Interviewer: The target is a DUF3263 domain-containing protein from Actinomycetes: MDTSEPDGGLSGRDRRMLDFERQWWRYAGAKEQAIRDLFGMTATHYYQVLNALLDSPAALAADPVTVRRLRRLRDARQRPRPARPA

The starting antibody Fv, numbered sequentially along each chain, is: VH: QVQLQQSGPRLVRPSQTLSLTCAISGDSSSITRGMWSWIRQSPSRGLEWLGRTYYRSYRRDDYAVSVKSRITVNPDTSRNQFTLQLNSVTPEDTALYYCARLLPTYDGEGFYFDYWGQGTLVTVSS VL: QSALTQPASVSGSPGQSITISCTGTSSDVADDDYVSWYQQHPDKAPKVLLYEDSKRASGVSSRFSGSKSGNTASLTISGLQAEDQADYHCSSLLVNFEIVFGGGTKLTVL

Co-folded model of the target and the binder:
């Protein structure tokens, strides 16, 4: 529902998370350590927050390339075959 | 308790490299268990964050845009210390330099500096 | 000009309360990011007073309190004492992971 006062735009953390995800991470263990150092979060908590962020229209508007890439990676992990045609 | 002890020359000539060292000590203190920063203070600019370094299973260095082309912060795990190198200094780099430990706040919404070195006044002049 | 603005000076008498403001002046400082506060006596390194807007660091008197409303964080010192005379700095994380400090506020206790 569109309201007369929009939900806030991206938080500072949201913007930093998208920036962090633009970087290429070769190894999951290194990424998880960086998550703890930069965000003070466990990997589980970080990915819960990130997953919710990926569904945000504000995030898609701000960084469509990163958000679409991450959505595709999430979708590929969660289904036996594509739910959407290529 | 974490203690940060600074050392390095107090006079540097223009165009040379300013080099400072911060040694980390105290119970449970290790360069591999934190993020480590350099900050400087001058009357004209107040406190100015210069950069930080991480030494883990990965390495990431973040530098302030204002000094990014001239700065390096290097960890040294064998001596449990980290260094600041600031190249091509001018008199505008005259300042009181601090090292500090940087921690993230809960939930990724900030950082803060819980331990600071004693400060080193560096003068850049002929 | 820093992305965080503080008054250059504030004064108060012993026993009074004073408040020091820290206002974000740039889109690089998000309203929902935490502010931390540092006390610095002459010839000493800064010492953390508050982090996460209002949480006191270990050993810091409850006379120091913090709050935040919109783009403005506030440090309040109640029951002002002579030893509170110092410089006070605020700091925040920018959206690009850089860290910024306010210009600092000199507190004079009269």
């Amino acid at each position: 529902m569109d309201t007369s006062e929009p939900d806030g735009g991206l938080s500072g953390r949201d913007r930093r998370m998208l920036d962090f995800e633009r970087q290429w991470w070769r190894y999951a263990g290194a990424k998880e350590q960086a998550i703890r150092d930069l965000f003070g979060m466990t990997a589980t908590h970080y990915y819960q927050v990130l997953n919710a962020l990926l569904d945000s229209p504000a995030a898609l508007a701000a960084d469509p390339v990163t958000v679409r890439r991450l959505r595709r990676l999430r979708d590929a992990r969660q289904r036996p075959r594509p739910a959407r045609p290529a | 308790q974490v203690q940060l002890q600074q050392s390095g020359p107090r006079l540097v000539r223009p165009s040379q490299t300013l080099s400072l060292t911060c040694a980390i000590s105290g119970d449970s203190s290790s360069i591999t268990r934190g993020m480590w920063s350099w900050i400087r203070q001058s009357p004209s600019r107040g406190l100015e964050w210069l950069g930080r370094t991480y030494y883990r299973s990965y390495r990431r260095d973040d530098y302030a845009v204002s000094v990014k082309s001239r700065i390096t912060v290097n960890p040294d795990t064998s001596r449990n210390q980290f260094t600041l190198q600031l190249n091509s200094v001018t008199p505008e780099d005259t300042a009181l330099y601090y090292c500090a430990r940087l921690l993230p706040t809960y939930d990724g919404e900030g950082f803060y500096f819980d331990y600071w070195g004693q400060g080193t006044l560096v003068t850049v002049s002929s | 000009q820093s992305a965080l603005t503080q008054p250059a000076s504030v004064s108060g008498s012993p026993g009074q309360s004073i408040t020091i403001s820290c206002t974000g002046t740039s889109s690089d400082v998000a309203d929902d990011d935490y502010v931390s506060w540092y006390q610095q006596h002459p010839d000493k390194a800064p010492k953390v007073l508050l982090y996460e807007d209002s949480k006191r660091a270990s050993g810091v008197s409850s006379r120091f309190s913090g709050s935040k409303s919109g783009n403005t964080a506030s440090l309040t010192i109640s029951g002002l004492q002579a030893e509170d005379q110092a410089d006070y700095h605020c700091s925040s994380l920018l959206v690009n992971f850089e860290i910024v400090f306010g210009g600092g506020t000199k507190l004079t206790v009269l």

All structures and binding outcomes here are computed rather than measured.

Would the VL A30N variant bind the target better or worse than the starting design?

Designer: Neither; it is predicted to bind about as well. In CDR-L1, alanine only grazes target G12, while asparagine rests against it. However, VL D32 loses its hydrogen bond to that glycine's backbone, and VH Y54 and VH R60 leave target L38. The gain and losses may cancel, and the starting design remains the running best.

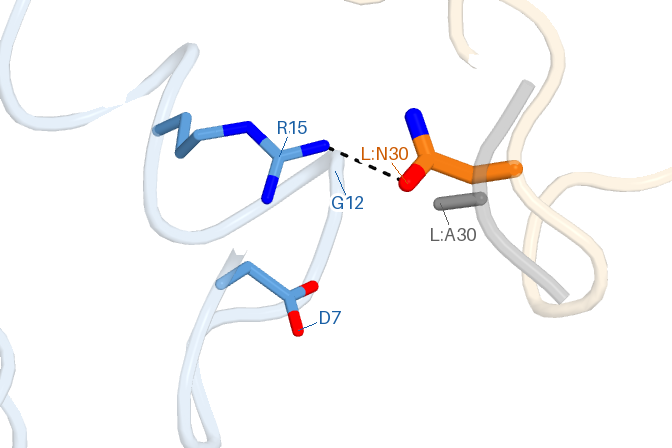
VL A30N, with the old side chain gray, the new one orange, and target D7, G12 and R15 blue. Dashes in these pictures mark polar contacts in a single prediction; the text goes by what most predictions agree on, which may be fewer bonds.

Interviewer: After VH Y54W, does the binder hold the target more or less avidly?

Designer: Apparently neither; modelled binding looks unchanged. Either aromatic ring in CDR-H2 lies against target D37 and L38. Elsewhere, VH Y58 and VH R60 reach target Y27, and VL D32 hydrogen-bonds to target S11, but without evident benefit. Tyrosine stays.

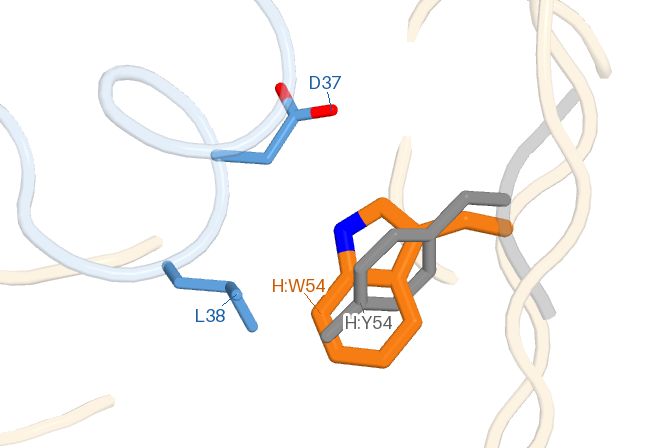
VH Y54W beside target D37 and L38.

Interviewer: How does VL L93I alter the way the binder recognises the target?

Designer: Predicted recognition improves, and this becomes the running best. Both leucine and isoleucine in CDR-L3 lean on target R16. Meanwhile, VH R56 loses its contact with target Q33 and its salt bridge to target D37, and VH Y58 leaves target A30, so the contacts don't explain the gain. Branching nearer the backbone might suit the loop.

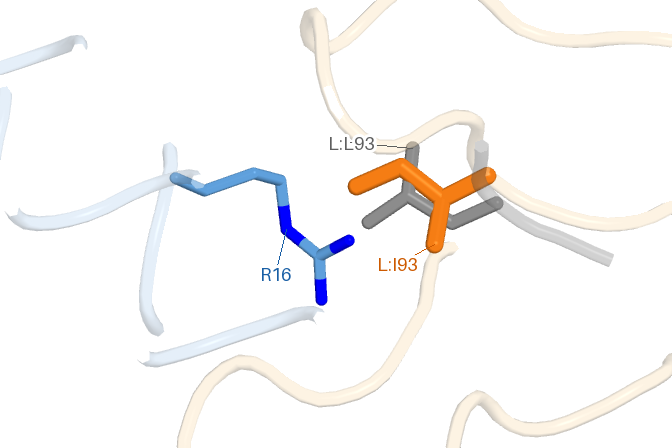
VL L93I beside target R16.

Interviewer: With VL I93 carried forward, does VL F97S weaken or strengthen binding?

Designer: It greatly weakens predicted binding. This CDR-L3 phenylalanine nestles among target R16, F20, L38 and F39, and with serine no reliable pose emerges. A small polar side chain probably cannot cover that largely hydrophobic patch.

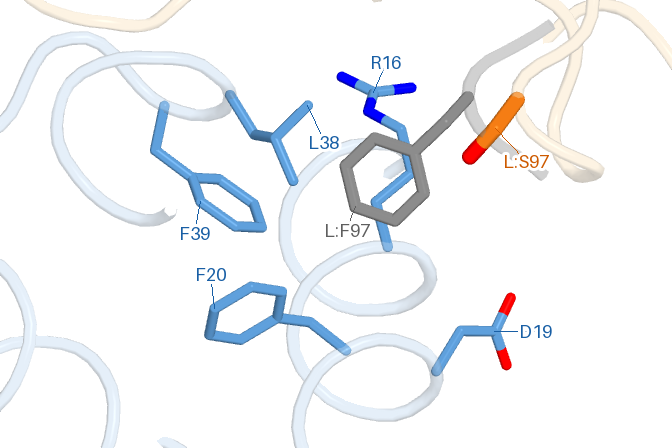
VL F97S with target R16, D19, F20, L38 and F39.

Interviewer: Would VH P104K bind better or worse than the running best?

Designer: Far worse, by prediction. The CDR-H3 proline sits against target D37 and G40, and lysine touches both, plus target L38. Further along the loop, though, VH D107 loses its hydrogen bonds to target R13 and H45, and VH G108 loses its bond to target R16. Proline's rigidity may be what holds the loop in shape.

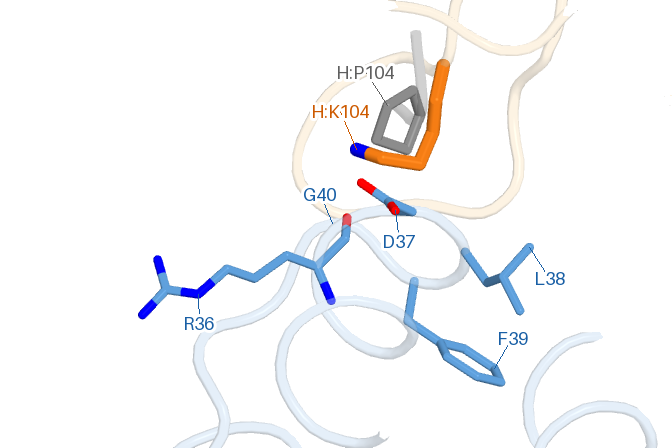
VH P104K with target R36 through G40.

Interviewer: After VH D107N, is binding more or less avid?

Designer: Neither, it seems; the prediction is about the same. This CDR-H3 residue keeps its backbone hydrogen bond to target R13 and its bond to target H45, while the salt bridge with that arginine becomes a hydrogen bond. The charge therefore looks dispensable, though the running best keeps aspartate.

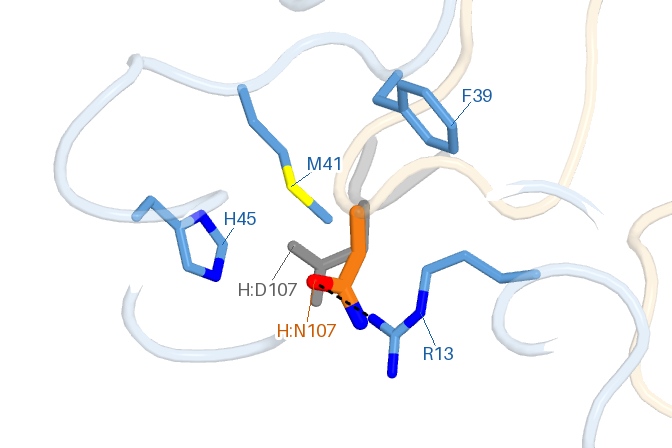
VH D107N with target R13, F39, M41 and H45.

Interviewer: How does VH P104Q alter recognition?

Designer: Modelled recognition worsens sharply. Where proline meets target D37 and G40, glutamine leaves the binder without a dependable placement. Since charged lysine and neutral glutamine both fare badly, losing the ring is a likelier cause than charge.

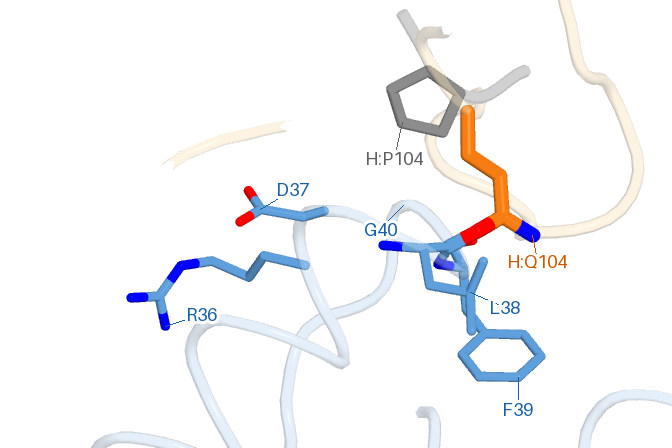
VH P104Q with target R36 through G40.

Interviewer: Does VH T105Y weaken or strengthen binding?

Designer: It is predicted to weaken it greatly. The CDR-H3 threonine only brushes target F39 and G40. With tyrosine, the binder adopts a different pose, and the ring just skims target R36. The original arrangement may not accommodate it.

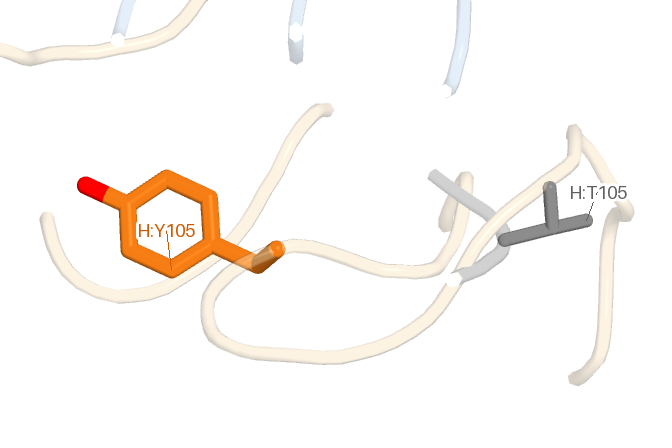
VH T105Y, with the earlier binder laid onto the variant's pose.

Interviewer: Would VL F97E bind better or worse than the running best?

Designer: It is expected to bind far worse. The ring that covers target R16, F20, L38 and F39 is gone, and no trustworthy complex results. Glutamate could in principle pair with the arginine, but this round and the serine round both suggest that the patch needs hydrophobic bulk.

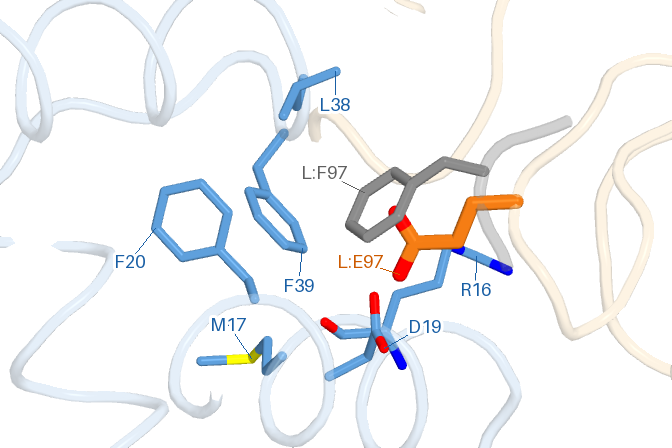
VL F97E laid onto the earlier design's pose, with target R16, M17, D19, F20, L38 and F39.

Interviewer: After VL D33E, does the binder hold on more or less avidly?

Designer: Much less avidly, the prediction suggests. The CDR-L1 aspartate forms a salt bridge with target R16, whereas the glutamate variant cannot be placed with confidence. The charge is the same, so the extra methylene probably spoils a close geometric fit.

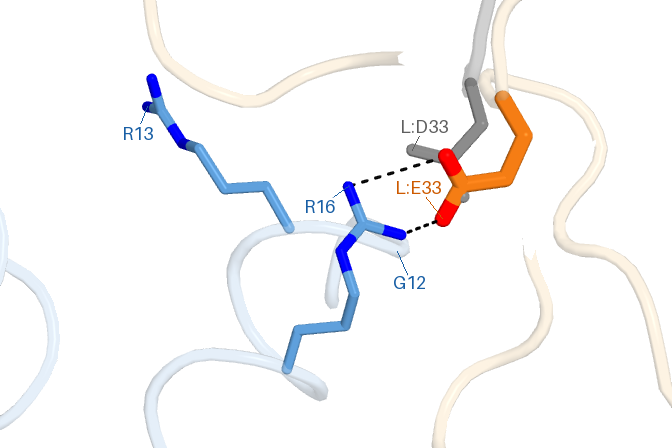
VL D33E with target G12, R13 and R16.

Interviewer: How does VH D107E change recognition?

Designer: Predicted recognition becomes far worse. Aspartate engages target R13 and H45, but glutamate finds no lasting partner, and the pose shifts. VH P104 leaves target D37 and G40, and VH G108 loses its bond to target R16; new CDR-H2 contacts don't compensate. Given that asparagine is tolerated, length seems to matter more than charge here.

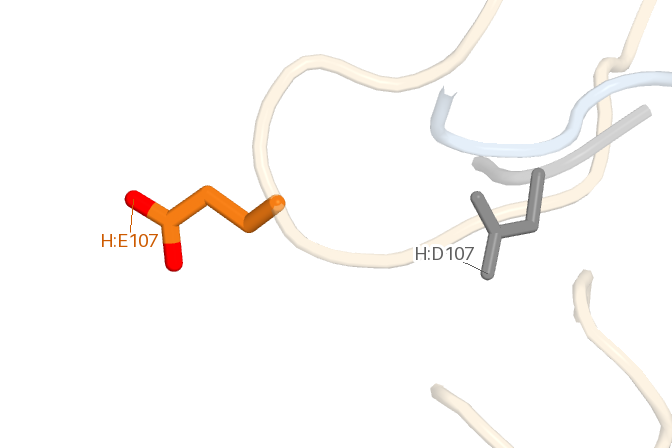
VH D107E, with the earlier binder laid onto the variant's pose.

Interviewer: Does VH S57I weaken or strengthen binding?

Designer: It weakens computed binding severely. This CDR-H2 serine lies at the fringe of target W25 and A34, and isoleucine makes similarly faint contact with target G29 and Q33. Its neighbours actually gain contacts, including the salt bridge from VH R56 to target D37, so the contacts leave this drop unexplained.

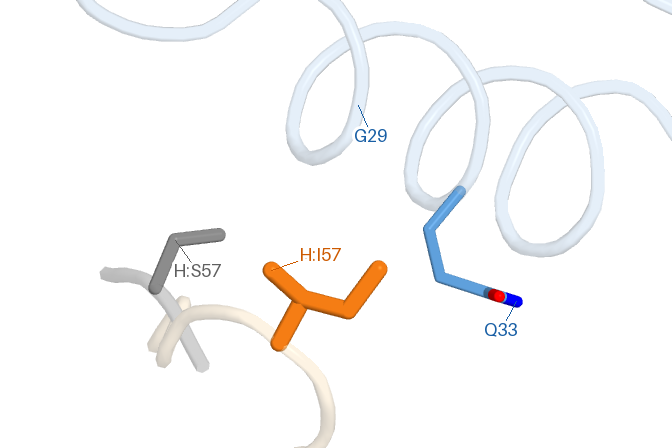
VH S57I with target G29 and Q33, the earlier binder laid onto the variant's pose.

Interviewer: Would VH T105N bind better or worse than the running best?

Designer: Far worse, as modelled. Asparagine trades threonine's light touch on target F39 and G40 for a backbone hydrogen bond with target R36. The pose shifts, and although VH R52 and VH R56 gain contacts, VH P104 leaves target D37 and G40, and VH D107 loses its backbone bond to target R13. Both replacements move the binder, so threonine's compact, branched shape may support the loop.

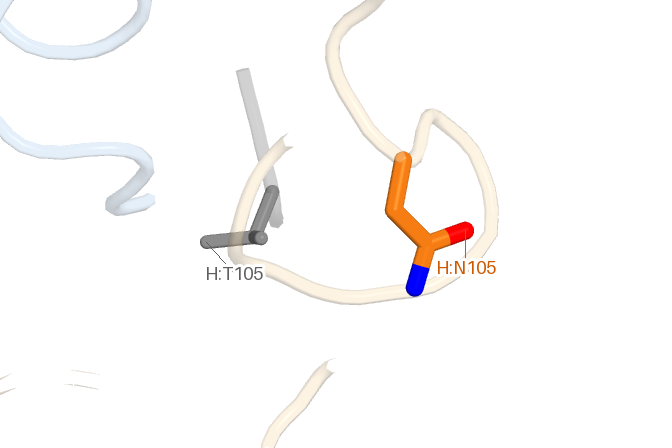
VH T105N, with the earlier binder laid onto the variant's pose.

Interviewer: After VL D32A, is binding more or less avid?

Designer: Less avid, according to the prediction. The CDR-L1 aspartate rests on target S11 and hydrogen-bonds to the backbone of target G12, while alanine keeps no consistent contact. The binder shifts, and target R16 loses its salt bridge to VL D33 and its backbone hydrogen bond with VL L94. The aspartate plausibly helps position the light chain around that arginine.

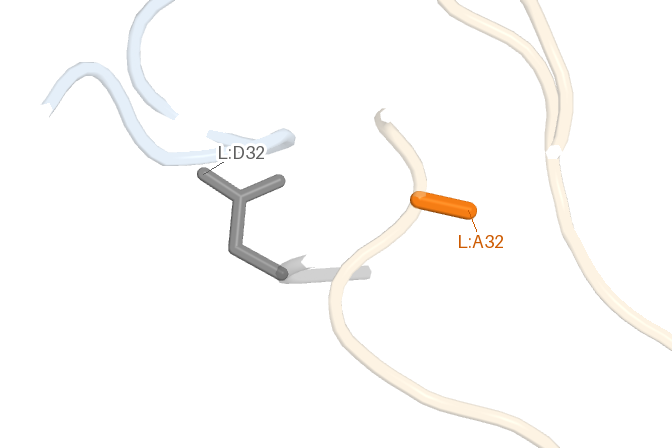
VL D32A, with the earlier binder laid onto the variant's pose.

Interviewer: How does VH E109Y alter recognition?

Designer: Recognition is predicted to improve, making this the running best. The CDR-H3 glutamate lies against target R13 without forming a salt bridge; tyrosine both lies against it and hydrogen-bonds to it. An aromatic ring with a hydroxyl often suits arginine, which may explain the gain. VH R56 also regains target Q33 and D37, and VH Y58 meets target A34, though VH D107 loses its bond to target H45.

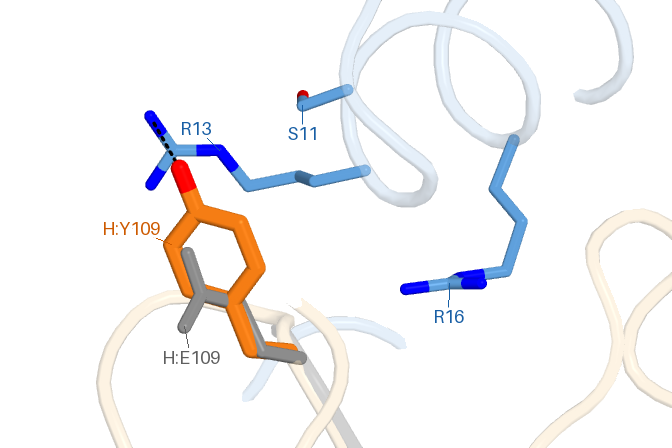
VH E109Y with target S11, R13 and R16.

Interviewer: Which design is best overall?

Designer: VL L93I + VH E109Y. It is predicted to bind far better than the start, and its interface is modelled with confidence. Its sequence is: VH: QVQLQQSGPRLVRPSQTLSLTCAISGDSSSITRGMWSWIRQSPSRGLEWLGRTYYRSYRRDDYAVSVKSRITVNPDTSRNQFTLQLNSVTPEDTALYYCARLLPTYDGYGFYFDYWGQGTLVTVSS VL: QSALTQPASVSGSPGQSITISCTGTSSDVADDDYVSWYQQHPDKAPKVLLYEDSKRASGVSSRFSGSKSGNTASLTISGLQAEDQADYHCSSILVNFEIVFGGGTKLTVL

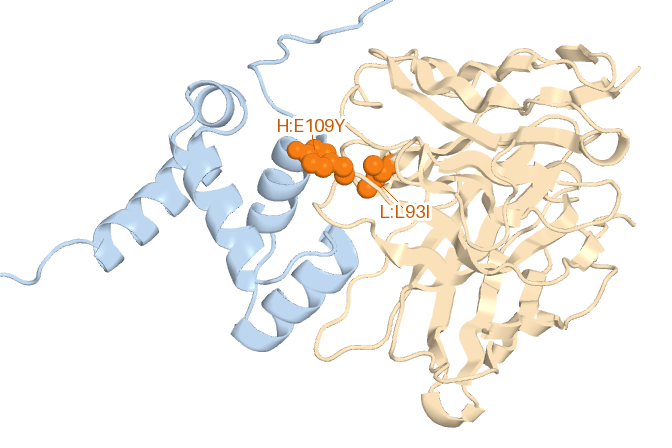
The whole final complex, with the target pale blue, the binder pale orange, and VL I93 and VH Y109 as orange spheres.

Interviewer: What does this target want from a binder?

Designer: The predictions favor hydrophobic cover for target L38 and F39, with the ring of VL F97 on both and VH F111 on the leucine. They also favor well-fitted partners for the arginines: the short acid VL D33 and branched VL I93 at target R16, and aromatic VH Y109 at target R13, with aspartate or asparagine at VH 107. VL D32 supplies a hydrogen bond to the backbone of target G12. VH R56 and VH Y58 offer target D37 a positive charge and a hydroxyl, although no round varies them.

The predictions also favor keeping VH P104, VH T105 and VH S57, even though the latter two hardly meet the target. They disfavor a small polar or acidic residue at VL 97, alanine at VL 32, and lengthening aspartate to glutamate at VL 33 or VH 107, where keeping the charge is not enough.